The starting design was a 117-residue nanobody set against a largely helical surface of a bacterial YCII-related domain-containing protein.

Target sequence: MAKFVAIGHYCGDVLEKRAPYRDAHLAGLQAQKEQGILITIGPTKDLTLFVAIYEAASQKVVEALVTGDPYWQNGIWTDYEIKEWIQAIG

Starting nanobody: QVQLQESGGGLVEAGGSLRLSCLGSGLTNILLIMGWFRQAPGKEREFVASIMLIYDTTNYADSVKGRFTISRDNAKNTVYLQMSSLKPEDTAVYYCAGLLVSGDYVWGQGTQVTVSS

Co-folded model of the target and the binder:
Amino acid sequence: MAKFVAIGHYCGDVLEKRAPYRDAHLAGLQAQKEQGILITIGPTKDLTLFVAIYEAASQKVVEALVTGDPYWQNGIWTDYEIKEWIQAIG
Amino acid sequence: QVQLQESGGGLVEAGGSLRLSCLGSGLTNILLIMGWFRQAPGKEREFVASIMLIYDTTNYADSVKGRFTISRDNAKNTVYLQMSSLKPEDTAVYYCAGLLVSGDYVWGQGTQVTVSS
């Protein structure tokens, strides 16, 4: 198991556009947290970026979670980067 | 342990339909994605369709889009592949596959689909 950071951008007009998908998105995030794979996630205050920390077996697993998310599927998230992450303090 | 068991393969005429089933058993709560791959004689195994179990999000290979539909039944731990408008090029052994939260894959034994012209 390793830790990964995922960072990506929201679309424009995110508050309006995400509304139909938000309940499913949040429910899926809660399920991932209960499975121990999602450590934390949230948007920046200006709603331009999302930032998430995962503990997963590989980058492939993290990419499957990000690309399977209704926000990715419906263009709410417009891009992402995934990097293996070293937790120095925590 | 997770085991996957396919069923529903057979011989069908071109233009016909067939439904494959994949039953998951064992510790199925560690499955992240279930899906289908196929392998024709002399070719590499290729992706067909998948469903992500957290969101029911589906993905399809371009060659089957509009013709195949993946779905599941939560109560039965079963994933289905509804194949329609079948072509001779769809002839292959179809494998059910699961991606585990561990990053490992589990595979079924395969079921033969033969589409005659």

Numbering runs sequentially along each chain, without an antibody scheme. Every structure and outcome here came from computational prediction, not from an assay.

CDR2 made most of the contacts, around the target's Gly28 and Gly68, while CDR1 touched target Leu65 and CDR3 reached target Lys60. Each mutant was compared with the template, meaning the best design so far. All mutations were in the nanobody.

## Mutant 1

The first mutation was tyrosine 55 to histidine, in CDR2. The tyrosine packed on the target's Gly28, Gly68, Asp69 and Pro70 and hydrogen-bonded to its Gln32 and Asp69. The change was predicted to be deleterious. No reliable pose emerged, perhaps because histidine's smaller ring could not reach the same partners.

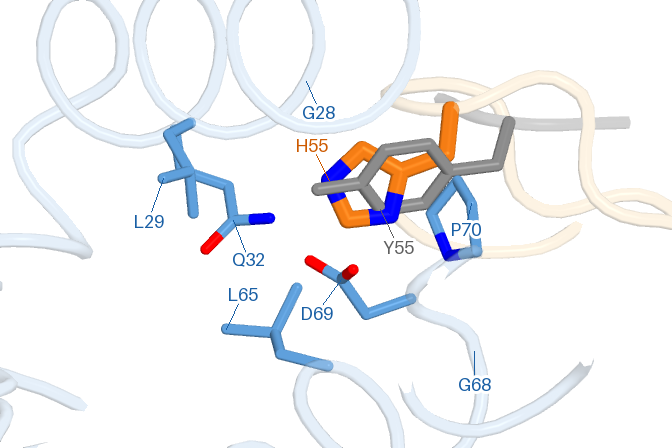
Tyrosine 55 to histidine near target Gln32 and Asp69, with the old side chain gray, the new one orange and target residues blue. These views use one predicted model apiece and draw its polar contacts as dashes; some don't hold up in repeat predictions, and the text doesn't count them.

## Mutant 2

Changing leucine 32 to proline altered a CDR1 residue that rested on target Leu65. This was predicted to be deleterious, and the docking became uncertain. Losing leucine's hydrophobic reach may have mattered, as may proline's constraint on the backbone.

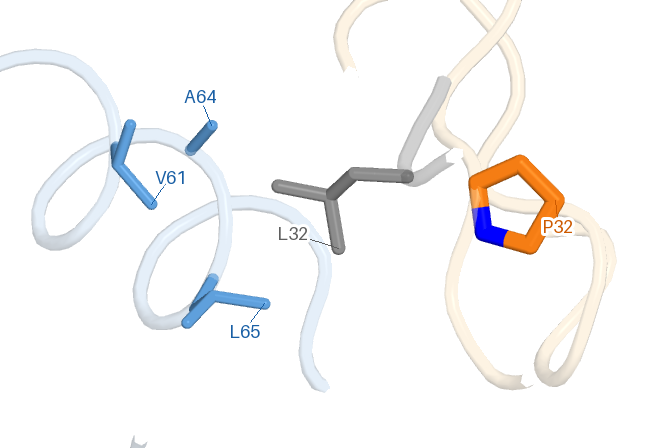
Leucine 32 to proline, with target Val61, Ala64 and Leu65.

## Mutant 3

Next came threonine 57 to tyrosine. This CDR2 threonine hydrogen-bonded to the backbone of target Gly68 and lay against that residue and target Gln73. The prediction was deleterious, with no dependable pose. A long aromatic side chain probably could not reproduce threonine's short-range bond.

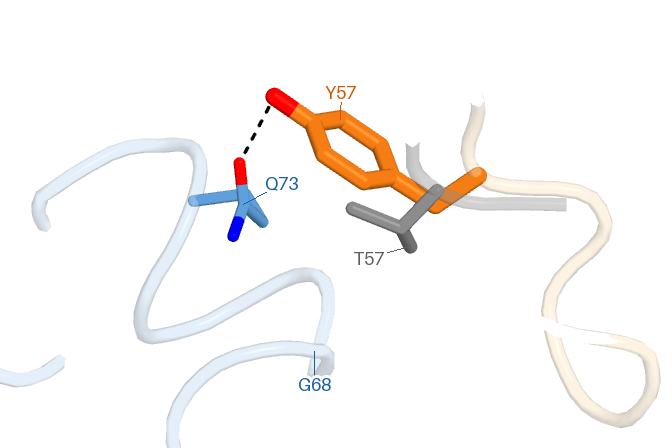
Threonine 57 to tyrosine beside target Gly68 and Gln73.

## Mutant 4

This mutant combined methionine 34 to arginine, asparagine 59 to lysine and tyrosine 105 to aspartate. Only Tyr105, in CDR3, had a steady contact, against target Lys60. The set was predicted to be beneficial and became the template.

Asp105 formed a salt bridge with target Lys60, Lys59 grazed target Gln73, and Arg34 made no lasting contact. The nanobody's Ile54 also settled against target Gln32, and its Leu99 against target Lys60. Charge pairing was a plausible reason for the gain, though no mutation was tested alone.

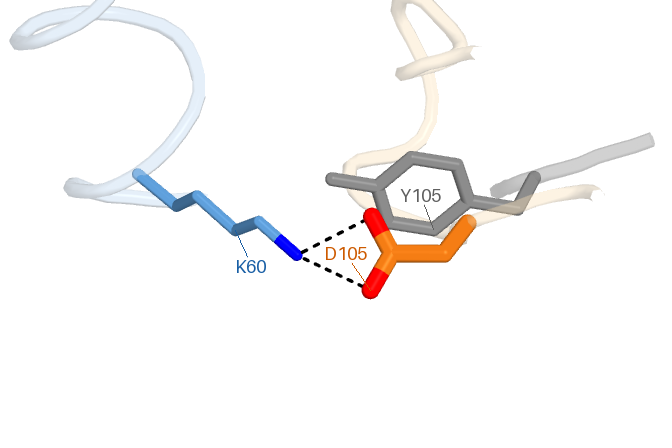
Tyrosine 105 to aspartate beside target Lys60.

## Mutant 5

CDR3 received serine 102 to isoleucine, glycine 103 to arginine and aspartate 105 to leucine. Ser102 and Gly103 skimmed the target around Ala57 and Val61, and Asp105 held the salt bridge. Together the mutations were predicted to be strongly deleterious. The pose became unreliable, possibly through added bulk, the missing negative charge or both.

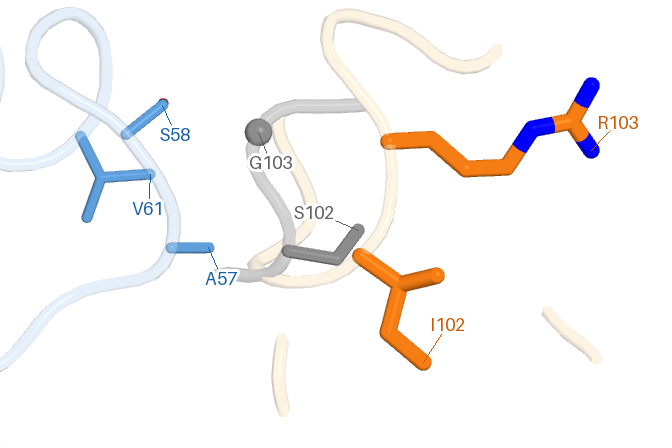
Glycine 103 to arginine and serine 102 to isoleucine, overlaid on the template's pose near target Ala57, Ser58 and Val61.

## Mutant 6

Tyrosine 55 to phenylalanine removed the hydroxyl from a residue that now also touched target Ala24 and His25. The mutation was predicted to be deleterious. The ring kept most of its packing but lost the Ala24 contact and the hydrogen bonds to target Gln32 and Asp69, suggesting that the hydroxyl itself contributed.

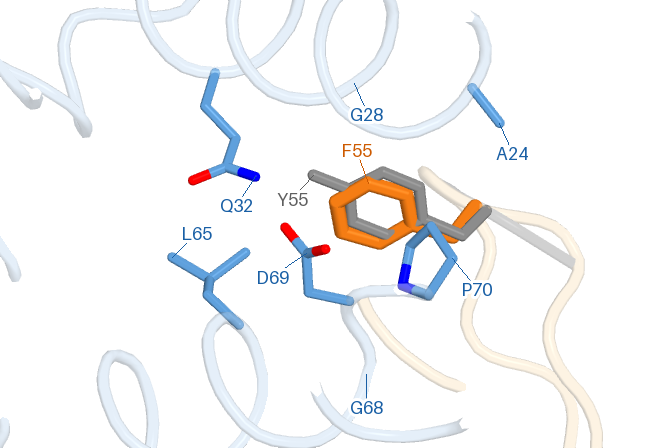
Tyrosine 55 to phenylalanine among target Gly28, Gln32, Asp69 and Pro70.

## Mutant 7

Leucine 32 to serine put a small polar group in place of the side chain touching target Leu65. A strongly deleterious effect was predicted. Ser32 made no steady contact, and the nanobody's Ile54 left target Gln32, although its Thr57 regained packing on target Gly68. As with proline, the shorter side chain probably left a hydrophobic patch uncovered.

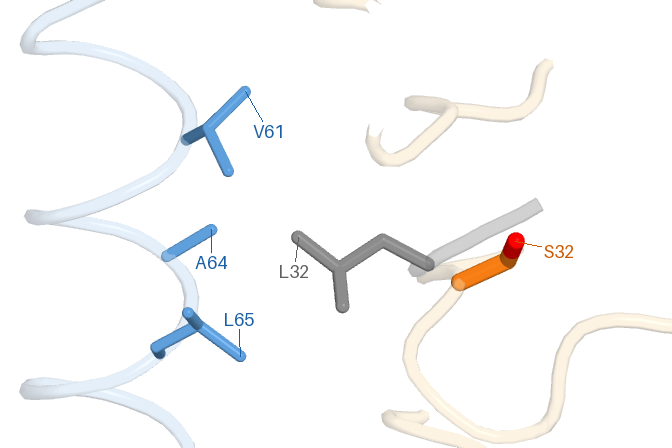
Leucine 32 to serine, with target Val61, Ala64 and Leu65.

## Mutant 8

Tyrosine 55 to serine was joined by valine 101 to tyrosine and glycine 103 to valine. Tyr55 was extensively packed, while the CDR3 pair brushed the target near Ala57 and Val61. The combination was predicted to be strongly deleterious and could not be placed reliably. Ring loss and CDR3 crowding were both possible causes.

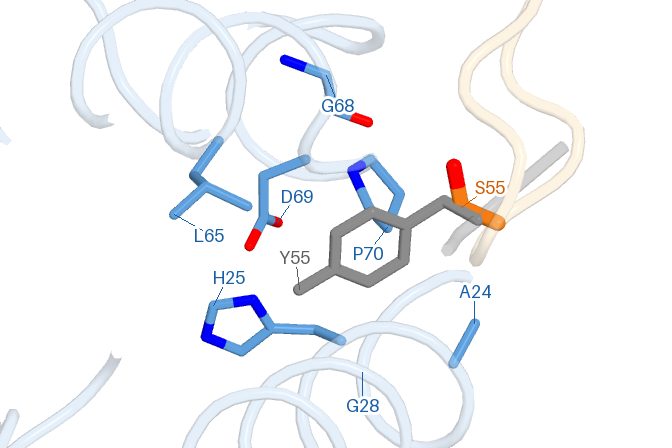
Tyrosine 55 to serine, overlaid on the template's pose near target Gly28, Asp69 and Pro70.

## Mutant 9

Here the mutations were isoleucine 54 to leucine, tyrosine 55 to arginine and leucine 99 to valine. Ile54 and Tyr55 both met target Gly28 and Gln32, and Leu99 met target Lys60. The predicted effect was strongly deleterious, leaving no trustworthy pose. Earlier results made the tyrosine's loss a suspect, without clearing the other changes.

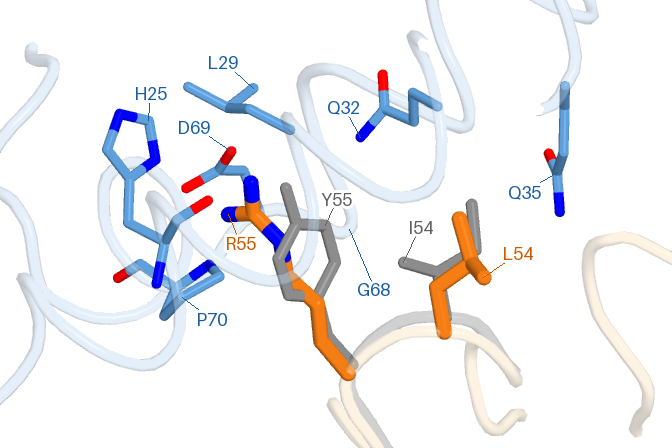
Tyrosine 55 to arginine and isoleucine 54 to leucine, overlaid on the template's pose near target Gln32 and Asp69.

## Mutant 10

Tyrosine 55 to glutamate exchanged the ring lying against target Asp69 and Pro70 for an acid. It was predicted to be strongly deleterious. No clear docking resulted; beyond losing aromatic packing, glutamate may have been repelled by target Asp69.

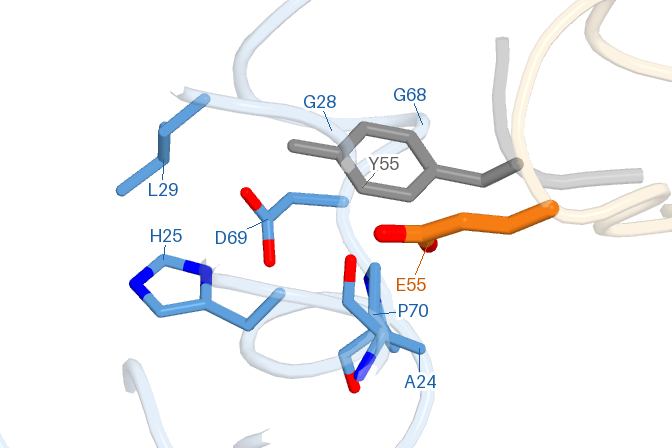
Tyrosine 55 to glutamate, overlaid on the template's pose near target His25, Asp69 and Pro70.

## Mutant 11

Tyrosine 55 to methionine placed a flexible hydrophobic chain at the same packed, hydrogen-bonded site. This was predicted to be deleterious. Met55 touched target Gly28, Gln32, Gly68 and Asp69, but made no hydrogen bonds and missed Ala24, His25 and Pro70. The nanobody's Met52 gained target Ala64, while its Ile54 lost target Gly28. Hydrophobicity alone apparently could not replace tyrosine.

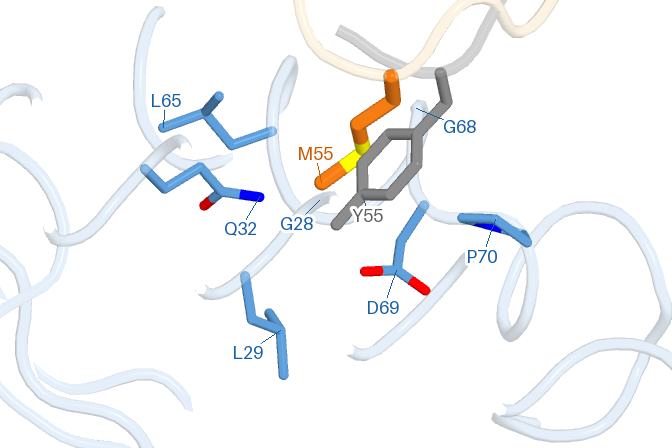
Tyrosine 55 to methionine among target Gly28, Gln32, Gly68 and Asp69.

## Mutant 12

Leucine 99 to isoleucine, leucine 100 to valine and glycine 103 to aspartate all fell in CDR3. Leu99 leaned on target Lys60, and the others grazed target Val61. The trio was predicted to be strongly deleterious. With no reliable pose, the cause stayed open, though added branching near the backbone or glycine's loss could have reshaped the loop.

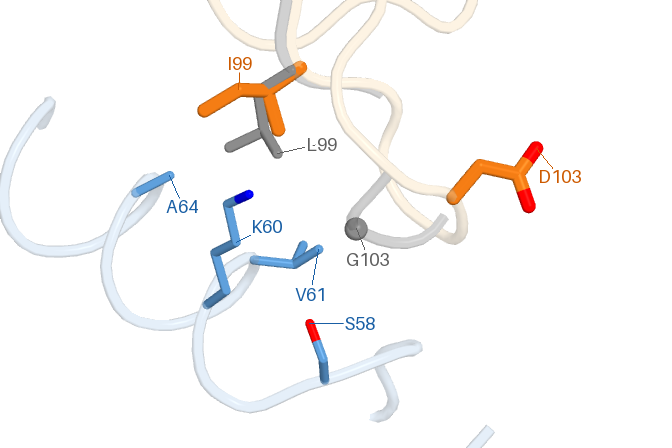
Glycine 103 to aspartate and leucine 99 to isoleucine, overlaid on the template's pose near target Ser58, Lys60 and Val61.

## Mutant 13

Isoleucine 54 to serine shortened a side chain resting on target Gly28 and Gln32. The mutation was predicted to be neutral and was not kept. Ser54 still touched Gly28 and now hydrogen-bonded to Gln32. Elsewhere, the nanobody's Leu32 traded target Leu65 for Ile37, its Met52 gained target Ala64, and its Leu99 lost target Lys60. Gains and losses seemingly balanced.

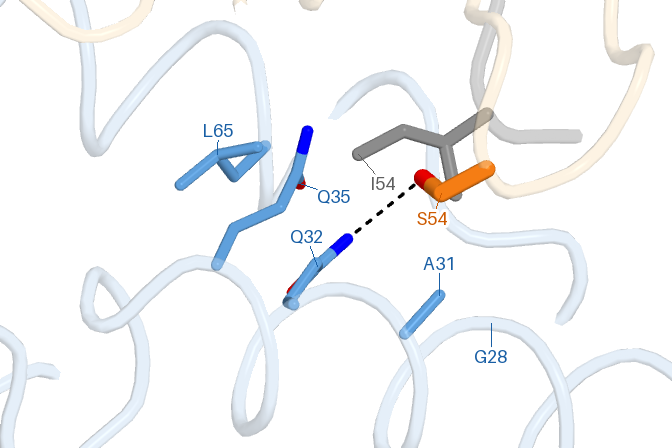
Isoleucine 54 to serine beside target Gly28 and Gln32.

## Mutant 14

Glycine 103 to threonine added a side chain where CDR3 lightly touched target Ala57, Ser58, Lys60 and Val61. This single change was predicted to be strongly deleterious. Thr103 brushed only Ala57, and the nanobody's Leu99 gained target Val61 while its Ile54 lost target Gln32. Glycine probably allowed a close approach or a backbone shape that threonine could not.

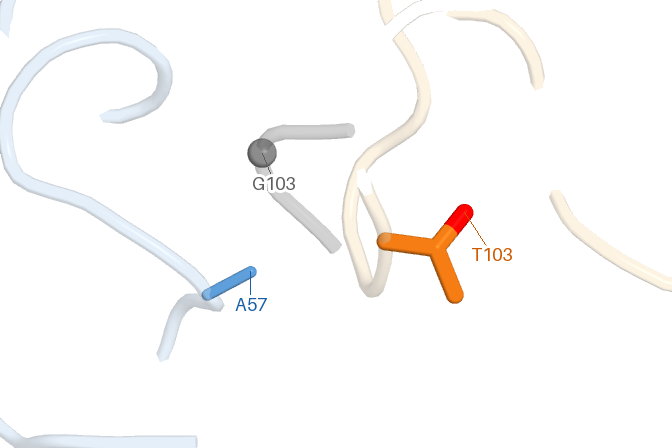
Glycine 103 to threonine near target Ala57, with the template overlaid on the mutant's pose.

## Mutant 15

Valine 101 to leucine lengthened a CDR3 residue that skimmed target Ile37, Ala57 and Val61. Predicted to be beneficial, it became the template. Leu101 touched the same residues just as lightly, and the nanobody's Thr57 packed on target Gly68 again. Leucine may have suited this hydrophobic patch better, but the contacts did not clearly explain the gain.

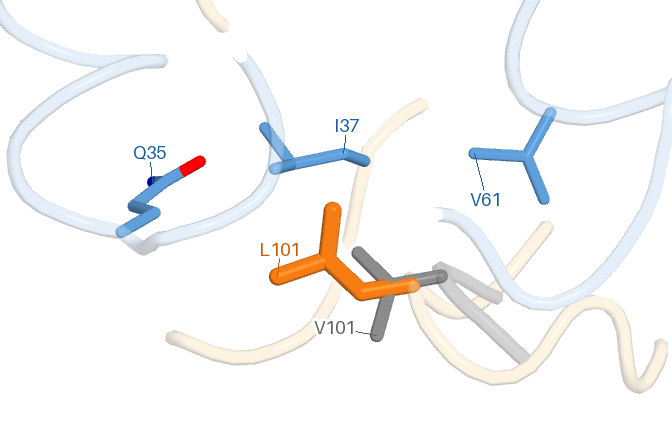
Valine 101 to leucine near target Gln35, Ile37 and Val61.

## Mutant 16

This mutant carried methionine 52 to asparagine, lysine 59 to asparagine and aspartate 105 to tyrosine. Met52 packed on target Leu65 and Gly68, Lys59 by now hydrogen-bonded to target Thr67, and Asp105 paired with target Lys60. The result was predicted to be strongly deleterious.

Asn52 only grazed target Ala64 and Gly68, Asn59 had no steady partner, and Tyr105 merely brushed target Lys60. The nanobody's Thr57 also lost its packing on target Gly68. A new hydrogen bond from the nanobody's Gly103 backbone to target Lys60 apparently could not offset these combined losses.

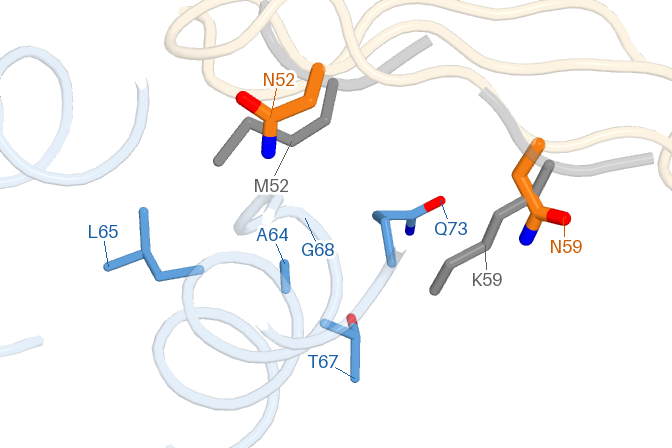
Methionine 52 to asparagine and lysine 59 to asparagine, with target Leu65, Thr67 and Gly68.

## Mutant 17

Asparagine 29 to serine, isoleucine 33 to valine and aspartate 56 to glycine came together. Only Ile33, in CDR1, steadily touched the target, at Ala64. The set was predicted to be beneficial and became the template. Val33 touched Ala64 more lightly, Ser29 and Gly56 made no lasting contact, and the nanobody's Thr57 stopped packing on target Gly68. These contacts left the gain unexplained.

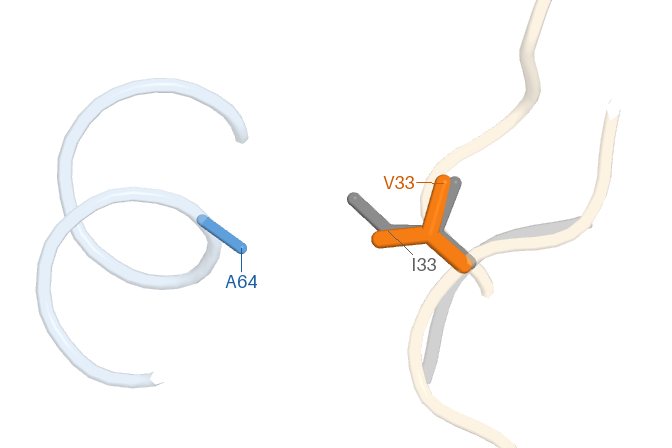
Isoleucine 33 to valine beside target Ala64.

## Mutant 18

Threonine 57 to arginine replaced the residue that bonded to the backbone of target Gly68 and rested on target Gln73. The mutation was predicted to be strongly deleterious. The pose became uncertain, as with tyrosine, again suggesting that a long side chain fitted poorly.

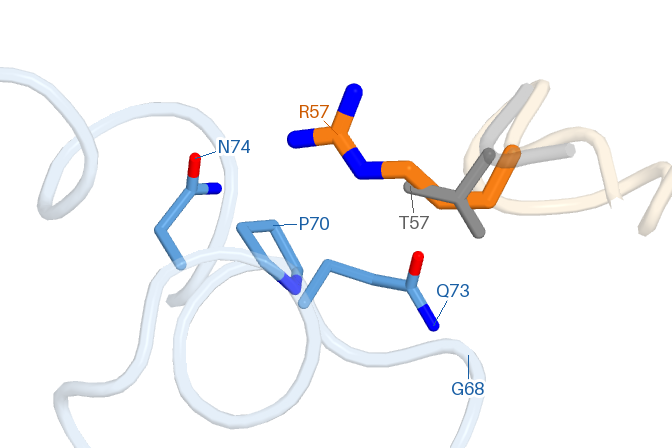
Threonine 57 to arginine near target Gly68, Pro70 and Gln73.

## Mutant 19

Threonine 57 to proline changed the same contact with target Gly68 and Gln73. A strongly deleterious outcome was predicted, without a credible pose. Proline is compact but has neither a hydroxyl nor a backbone NH, so hydrogen bonding or loop shape probably mattered as well as size.

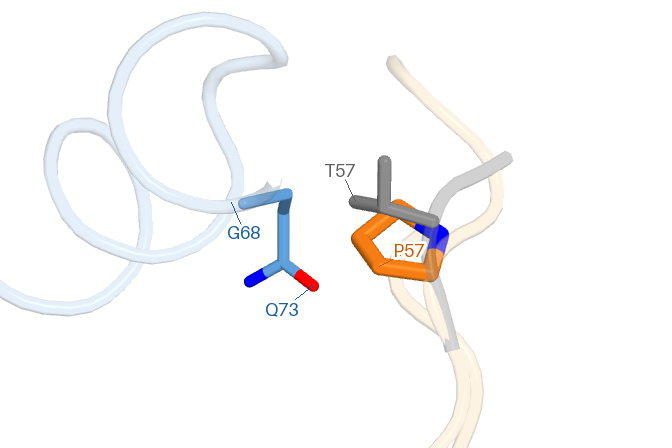
Threonine 57 to proline beside target Gly68 and Gln73.

## The resulting design

The best design was mutant 17, which also carried the mutations of mutants 4 and 15. It was predicted to be far better than the start, and its interface was modelled with confidence.

Final nanobody: QVQLQESGGGLVEAGGSLRLSCLGSGLTSILLVRGWFRQAPGKEREFVASIMLIYGTTKYADSVKGRFTISRDNAKNTVYLQMSSLKPEDTAVYYCAGLLLSGDDVWGQGTQVTVSS

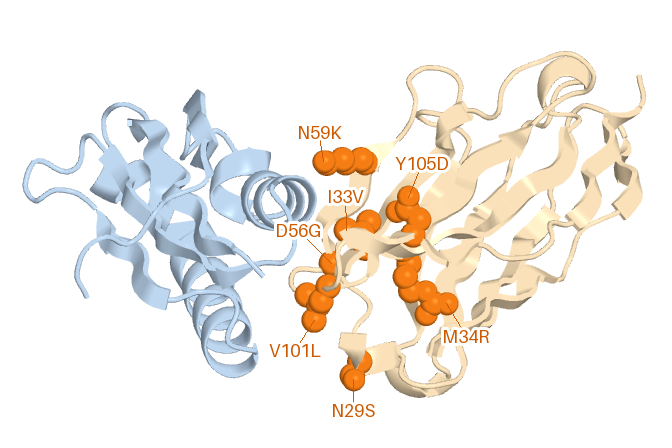
The final complex, with the target pale blue, the nanobody pale orange and side chains that differ from the start as orange spheres.

The predictions favored a CDR2 built around Tyr55, with its ring against target Gly28, Gly68 and Pro70 and hydrogen bonds to target Gln32 and Asp69. They also favored the small, polar Thr57 at the target's Gly68 backbone, and the hydrophobic Leu32 against target Leu65. Position 54 tolerated either isoleucine or serine.

In CDR3, they favored glycine at 103 and leucine over valine at 101. Asp105 and Leu99 against target Lys60, Met52 on target Leu65 and Lys59 at target Thr67 completed the modelled interface, although none was tested alone. The changes to avoid, on these predictions, were replacing Tyr55, shortening Leu32, putting a long side chain or proline at 57, and adding bulk at 103.